The target is a DUF4351 domain-containing protein from Actinomycetes.

Target sequence: MRSRPLTPQARITLLLLKIAAGNAQLADDLNTWADDLRAILDRGDGIDDFVALVTYIENVGETPTDELHRLFAKLGPEAEEAYMTTADMLRAEGRVATVLQQLSLKFGPLPQTTVDAVQNASAEQLEAWTARVLTADTLDEVLR

Starting binder sequence: MRRRRRRARRRFYELFVRYVKADVSDGSSDDDLIKELLEVFEDLRSKDDDDNDEAIDKLIDDFI

Structure prediction before any mutation:
């Protein structure tokens, strides 16, 4: 059996750099690498490193959230919670980014006060503002 | 979206570099090939342009 020169945690991060982008079946691909994923979690900064891994996978891959959740749930409750929290934060960040993009496309460069307001907005405010962008003539009409 | 993906990828290969550096330092990886890989990744990481991501992809393909 040929020895791999990489530790489990280094090995799985290199693998993900190769296979994660555009991958819709990453949960299946990673199923045989659960021990390597646990090696990340067992390190002293393991949760923070795991969050970085999830953030990468969510931003570059195309694997459904339900499939990733099932994969990471097998690693234990700490991994499952970290995955769900990270996925929720990324989804919230994406909603903010979309609103800011729509506003800037329609109204040009945005005042910092508007950027701050959108970044601090509730999901309900973002949903209402997204709807109003379609018909508003001014930025103030959107954010009212 | 493209900026967020690029940032995520760069943060993630910083994780790989950190693991390899720690492994070399504690004797878990003492292979000359691994030290070479680290040097290449650090050189590519220090460049801040879009072509860097493509070069990293090619390196990973060649290594694996």
């Amino acid at each position: 059996m040929r020895s791999r020169p990489l530790t489990p945690q280094a090995r799985i991060t290199l693998l993900l750099l190769k296979i994660a982008a555009g991958n819709a079946q990453l949960a299946d691909d990673l199923n045989t690498w659960a021990d390597d994923l646990r090696a990340i979690l067992d390190r002293g900064d393991g949760i923070d490193d795991f969050v970085a891994l999830v953030t990468y996978i969510e931003n570059v891959g195309e694997t459904p959230t339900d499939e990733l959740h099932r994969l990471f749930a097998k690693l234990g409750p700490e991994a499952e919670e970290a995955y769900m929290t990270t996925a929720d934060m990324l989804r919230a960040e994406g909603r903010v980014a979309t609103v800011l993009q729509q506003l800037s496309l329609k109204f040009g460069p945005l005042p910092q006060t508007t950027v701050d307001a959108v970044q601090n907005a509730s999901a309900e405010q973002l949903e209402a503002w997204t709807a109003r962008v379609l018909t508003a003539d001014t930025l103030d009409e959107v954010l009212r | 979206m493209r900026r967020r993906r690029r940032r995520a990828r760069r943060r993630f290969y910083e994780l790989f570099v950190r693991y390899v550096k720690a492994d070399v330092s504690d004797g878990s990886s003492d292979d000359d090939l691994i030290k070479e890989l680290l040097e290449v990744f650090e050189d590519l990481r220090s460049k801040d342009d879009d072509d860097n991501d493509e070069a990293i992809d090619k390196l990973i393909d060649d290594f694996i």

All structures and effects here come from comparing computed models, not from measurement.

Problem: Binder Phe12, in helix 1, lies against target Thr13, Leu16, Leu17, Leu53 and Tyr56. What does mutating phenylalanine 12 to alanine do?

Solution: Predicted binding is essentially unchanged, so the starting design remains the running best. Alanine still touches target Leu17 and Tyr56, and binder Leu15 picks up target Leu53, perhaps offsetting the lost ring.

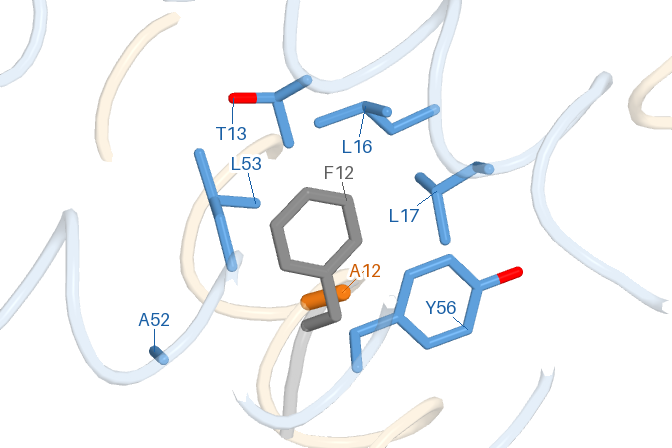
Phenylalanine 12 to alanine near target Leu17 and Tyr56, with the old side chain gray, the new one orange and target residues blue. Dashes in these pictures mark polar contacts in a single prediction; only those that persist from model to model count as bonds in the text.

Problem: In helix 1, Arg5 touches target Asn59 and Val60, Leu15 touches target Thr13 and Asp49, and Ala22 grazes target Arg43. What about arginine 5 to glutamate, leucine 15 to valine and alanine 22 to methionine?

Solution: Predicted binding holds level, and the candidate is set aside. Glutamate keeps both partners, valine keeps only target Asp49, and methionine rests on target Arg43. Small gains and losses may cancel.

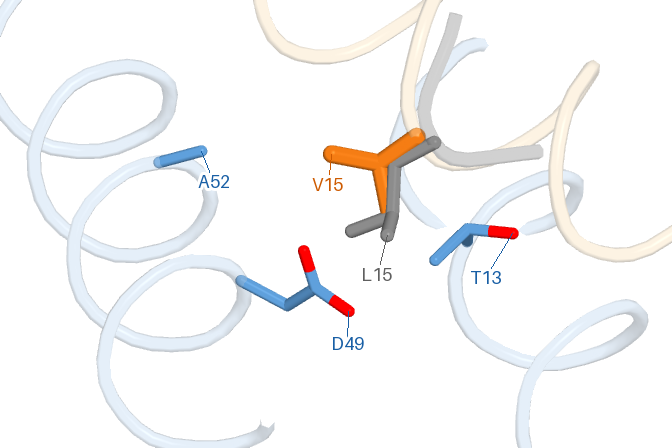
Leucine 15 to valine, with target Thr13, Asp49 and Ala52.

Problem: Binder Ala8 touches target Asn59, Val20 brushes target Leu6 and Ala10, and loop residue Asp31 has no lasting contact. How do alanine 8 to valine, valine 20 to arginine and aspartate 31 to asparagine fare?

Solution: They are predicted to weaken binding greatly. No reliable pose emerges. Crowding at position 8 or a charge beside nonpolar residues at 20 could be responsible.

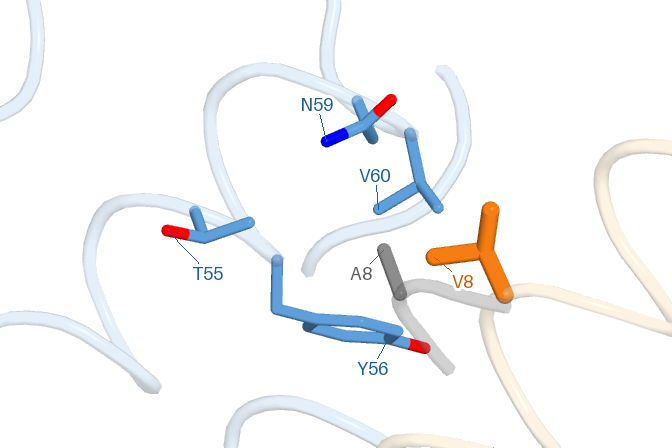
Alanine 8 to valine, with target Thr55, Tyr56, Asn59 and Val60.

Problem: Binder Tyr19 hydrogen-bonds to target Asp49 and touches Gln9, Ala10, Thr13, Ile40 and Arg43. Binder Asp23 hydrogen-bonds to target Thr7 and Gln9, while binder Asp57 skims target Leu17. What follows from tyrosine 19 to lysine, aspartate 23 to alanine and aspartate 57 to methionine?

Solution: The set is predicted to weaken binding, and the binder's placement becomes uncertain. Removing the ring and two hydrogen-bonding groups is a plausible cause, though no mutation is isolated.

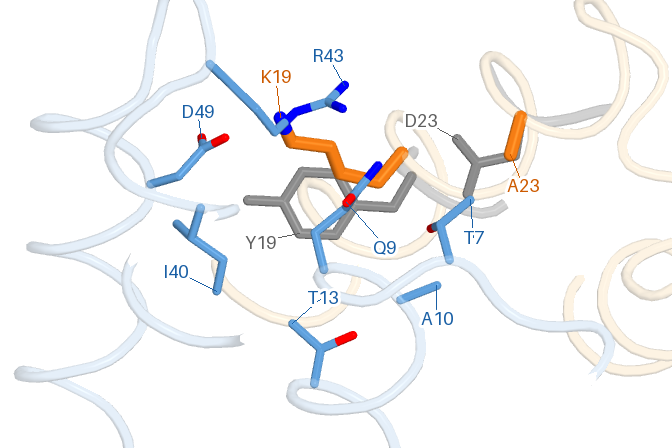
Tyrosine 19 to lysine and aspartate 23 to alanine, overlaid on the earlier pose near target Thr7, Gln9 and Asp49.

Problem: Binder Phe16, in helix 1, presses on target Ala10, Thr13, Leu14 and Leu17. What happens with phenylalanine 16 to glycine?

Solution: This is predicted to strengthen binding and becomes the running best. Glycine only grazes target Thr13. Binder Arg11 gains target Ala52 and binder Asp23 gains target Leu6, though binder Leu15 and Tyr19 lose some packing. Glycine usually destabilizes helices, but removing the ring may let this one settle more comfortably.

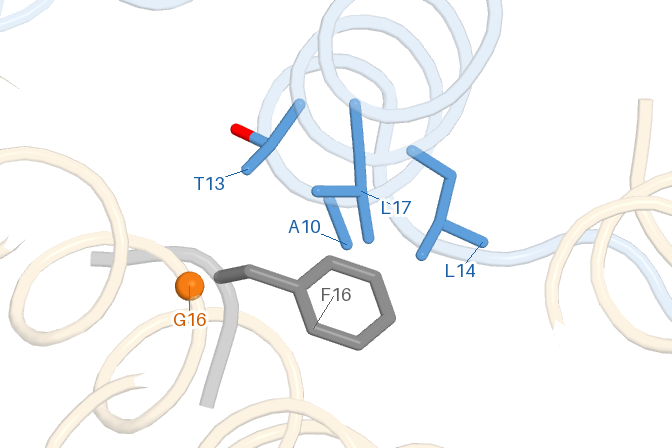
Phenylalanine 16 to glycine, with target Ala10, Thr13, Leu14 and Leu17.

Problem: Binder Gly16 sits just off target Thr13. What does glycine 16 to glutamate do?

Solution: It is predicted to weaken binding sharply, leaving no dependable pose. A carboxylate here probably loses its water near target Leu14 and Leu17 without finding a positive partner.

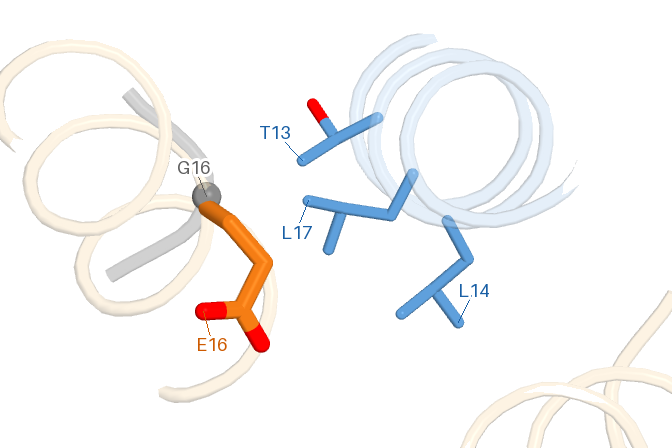
Glycine 16 to glutamate, with target Thr13, Leu14 and Leu17.

Problem: In the running best, helix 1 residue Arg9 leans on target Tyr56. How does arginine 9 to valine compare?

Solution: Predicted binding hardly moves, so arginine stays. Valine also meets target Tyr56, suggesting that this contact needs no charge.

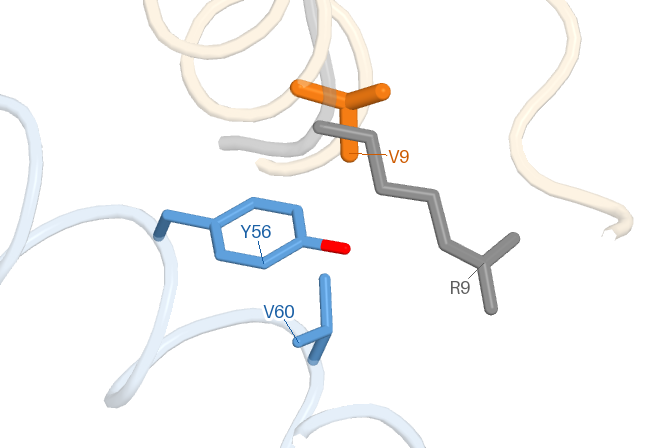
Arginine 9 to valine, with target Tyr56 and Val60.

Problem: Binder Arg18 forms salt bridges with target Asp45 and Asp49, close to target Arg43. In helix 2, Phe41 covers target Thr13, Leu14 and Leu17, and Leu44 touches target Leu17. What about arginine 18 to asparagine, phenylalanine 41 to tyrosine and leucine 44 to alanine?

Solution: The candidate is predicted to weaken binding. Tyrosine keeps the packing and adds hydrogen bonds to target Thr13 and the Leu14 backbone. However, asparagine loses the salt bridges and alanine scarcely reaches target Leu17, which may outweigh that gain.

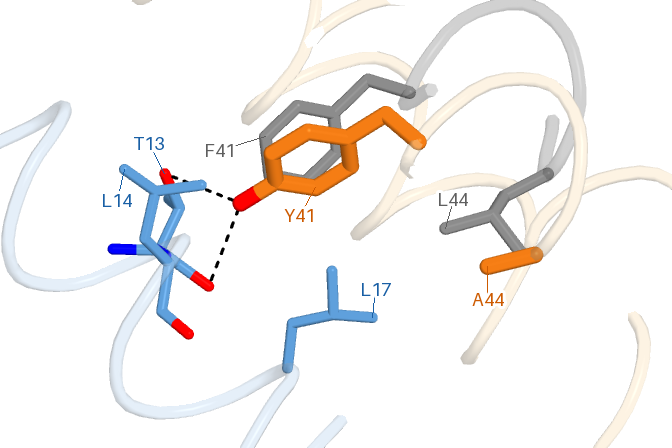
Phenylalanine 41 to tyrosine and leucine 44 to alanine, with target Thr13, Leu14 and Leu17.

Problem: Binder Leu15 rests against target Asp49. What comes of leucine 15 to proline?

Solution: Proline is predicted to weaken binding severely, and the pose is unresolved. Since an earlier candidate tolerates valine here, the likely cause is proline breaking the backbone hydrogen bonding of helix 1.

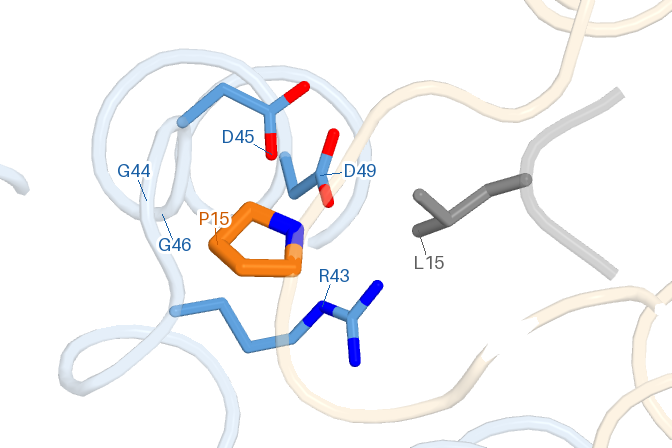
Leucine 15 to proline, overlaid on the earlier pose near target Arg43, Asp45 and Asp49.

Problem: Binder Arg4 lightly touches target Asn59, Leu90, Glu93 and Gly94. Binder Phe12 contacts target Thr13, Leu16, Leu17 and Tyr56, while Ile56 in helix 3 has no regular partner. What do arginine 4 to proline, phenylalanine 12 to aspartate and isoleucine 56 to arginine do?

Solution: Together they are predicted to weaken binding greatly. The binder shifts, aspartate makes only glancing contact, and binder Arg5 and Ala8 lose their hydrogen bond and packing at target Asn59. A charge facing leucines may be costly, but proline could also disturb the helix.

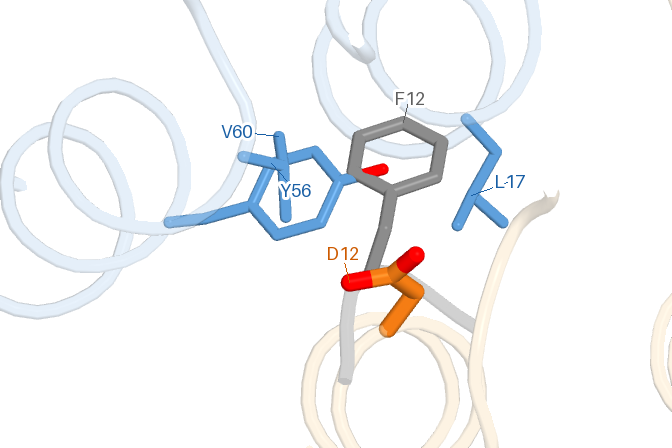
Phenylalanine 12 to aspartate near target Leu17, Tyr56 and Val60, with the old binder overlaid on the new pose.

Problem: Binder Phe41 lies over target Thr13, Leu14 and Leu17. What is the effect of phenylalanine 41 to histidine alone?

Solution: It is predicted to weaken binding by a wide margin. Histidine makes no consistent target contact, so this leucine patch seems to need a larger, more hydrophobic ring.

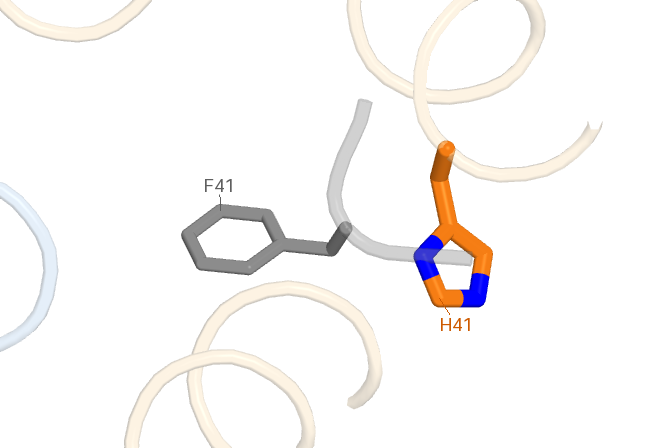
Phenylalanine 41 to histidine, with the old binder overlaid on the new pose and no target residue within drawing range.

Problem: Binder Ala8 sits against target Thr55 and Asn59. How does alanine 8 to arginine fare?

Solution: The mutation is predicted to weaken binding, even though arginine keeps both contacts and adds a salt bridge to target Glu93. Binder Arg5 changes how it hydrogen-bonds to target Asn59, but the contacts do not clearly explain the decline.

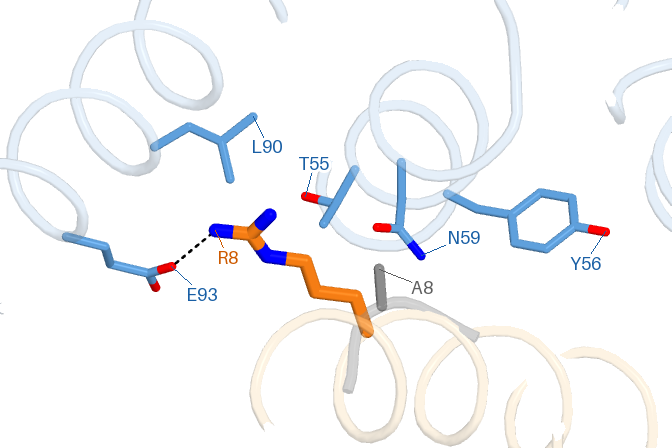
Alanine 8 to arginine, with target Thr55, Asn59 and Glu93.

Problem: Binder Arg4 brushes the target near Glu93, Phe12 occupies the target's Leu16, Leu17 and Tyr56 patch, and Tyr19 hydrogen-bonds to target Asp49. What about arginine 4 to leucine, phenylalanine 12 to isoleucine and tyrosine 19 to isoleucine?

Solution: This combination is predicted to weaken binding drastically, with no trustworthy pose. Isoleucine cannot replace the tyrosine's hydrogen bond, one possible cause among the three mutations.

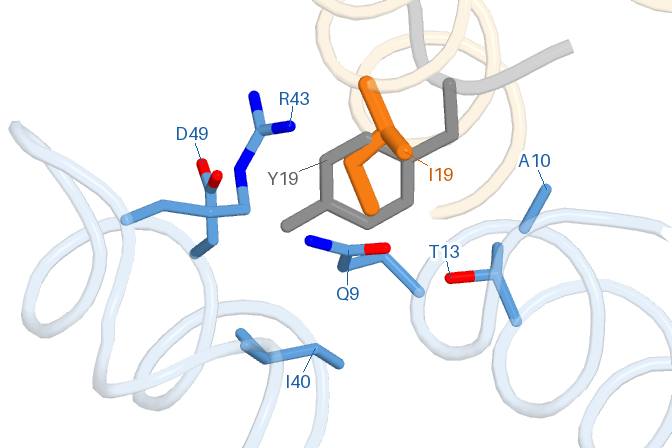
Tyrosine 19 to isoleucine, with target Gln9, Ala10, Arg43 and Asp49.

Problem: Binder Phe12 nestles by target Leu16, Leu17 and Tyr56. In a binder loop, Ser28 skims target Arg4, and Asp30 skims target Arg2 and Arg4. What follows from phenylalanine 12 to tryptophan, serine 28 to threonine and aspartate 30 to leucine?

Solution: Again the candidate is predicted to weaken binding greatly, and the model cannot place it with confidence. Tryptophan may be too bulky, although the loop mutations could contribute.

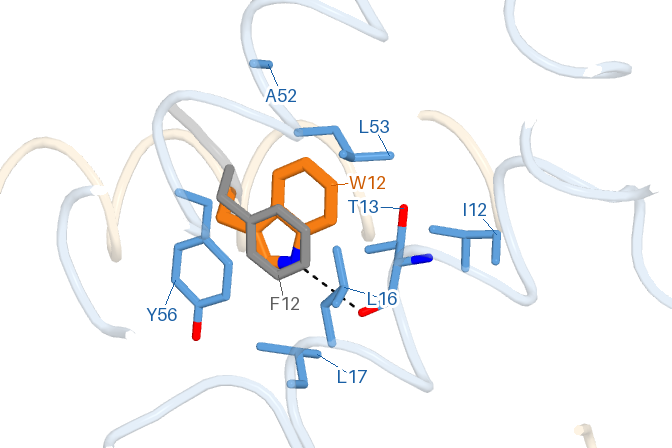
Phenylalanine 12 to tryptophan, with target Leu16, Leu17, Leu53 and Tyr56.

Problem: Binder Ser28 and Asp30 hover near target Arg4, and binder Leu44 touches target Leu17. What do serine 28 to aspartate, aspartate 30 to tyrosine and leucine 44 to tyrosine do?

Solution: They are predicted to weaken binding. Neither loop residue holds a contact. Tyrosine 44 still meets target Leu17, but binder Ile60 loses it and binder Ile34 loses target Leu6, so the larger ring may displace its neighbors.

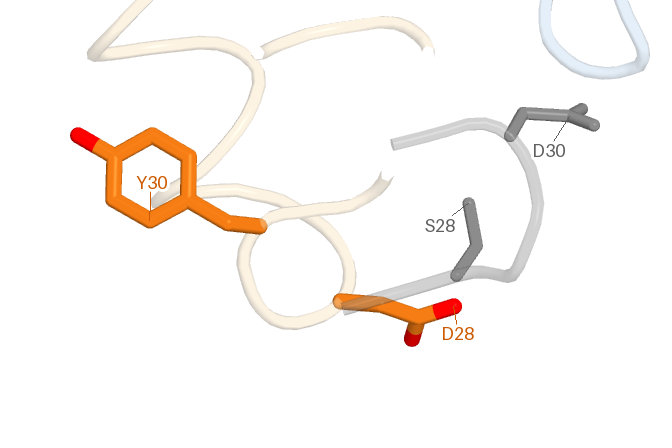
Serine 28 to aspartate and aspartate 30 to tyrosine, with the old binder overlaid on the new pose and no target residue within drawing range.

Problem: Ile64, at the binder's C-terminus, contacts target Leu15. How does isoleucine 64 to aspartate compare?

Solution: Aspartate is predicted to weaken binding. It leaves target Leu15 and only brushes Lys18, while binder Phe41 loses target Leu14. Nonpolar contact appears more useful here than a charge near lysine.

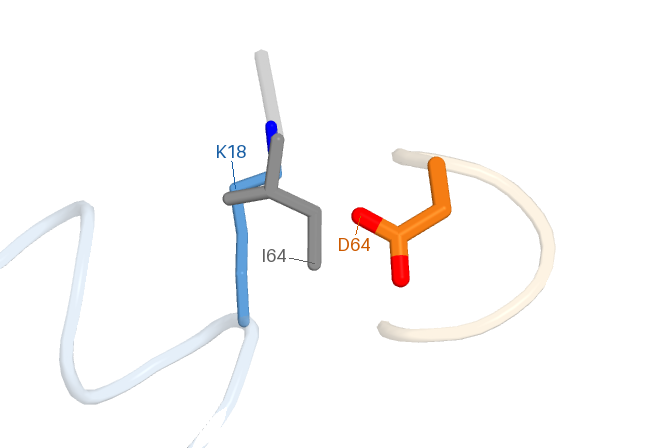
Isoleucine 64 to aspartate near target Lys18, with the old binder overlaid on the new pose.

Problem: Binder Asp30, Leu33 in helix 2 and Asp62 in helix 3 all graze target Arg2, and Asp30 also grazes target Arg4. What about aspartate 30 to glutamine, leucine 33 to glutamine and aspartate 62 to leucine?

Solution: These are predicted to strengthen binding, and all three enter the running best. Binder Gln30 has no persistent contact, Gln33 brushes target Ser3 and Leu62 brushes target Met1. Such faint contacts do not explain the gain or single out one mutation.

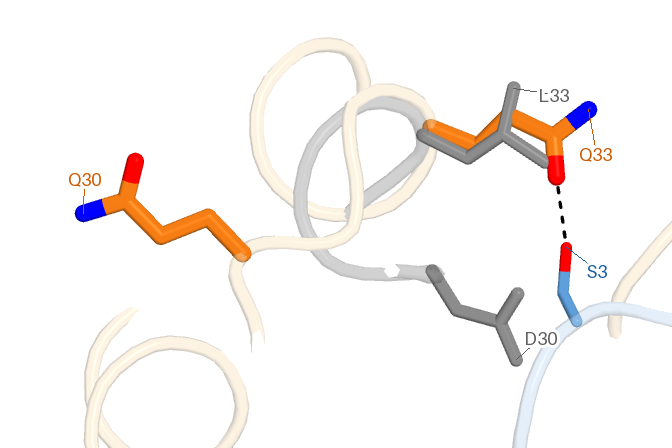
Aspartate 30 to glutamine and leucine 33 to glutamine near target Ser3, with the old binder overlaid on the new pose.

That candidate is the best overall. It carries Gly16, Gln30, Gln33 and Leu62, has a confidently modelled interface, and is predicted to bind far more strongly than the start.

Final sequence: MRRRRRRARRRFYELGVRYVKADVSDGSSQDDQIKELLEVFEDLRSKDDDDNDEAIDKLIDLFI

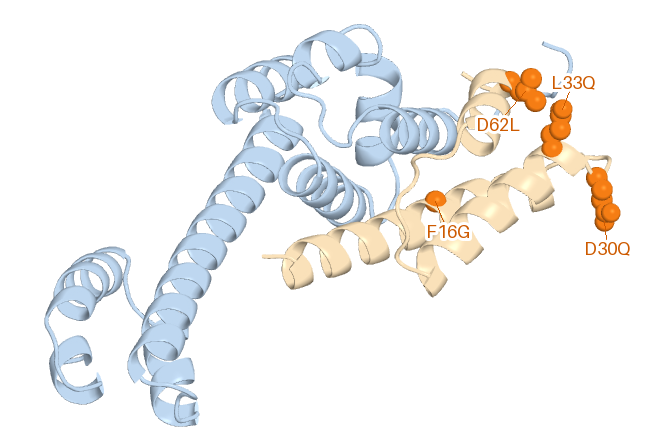
The final complex, with the target pale blue, the binder pale orange and the side chains that differ from the start as orange spheres.

The predictions favor hydrophobic coverage of target Leu14, Leu15 and Leu17, supplied by binder Phe41, Leu44, Ile60, Phe63 and Ile64, with binder Asp61 pairing with target Lys18. Along helix 1, they favor glycine at 16, alanine over arginine at 8, and a nonpolar residue at 12, where alanine matches phenylalanine in the starting design. Binder Arg18 and Tyr19 engage target Asp49, and binder Asp23 hydrogen-bonds to target Thr7. These polar contacts look worth keeping, although they are only mutated in groups.

The models disfavor acidic residues at binder positions 16 and 64, and probably 12, along with histidine at 41 and proline within helix 1. Extra contacts alone are a poor guide: the added salt bridge at position 8 accompanies weaker predicted binding, while removing the ring at 16 improves it.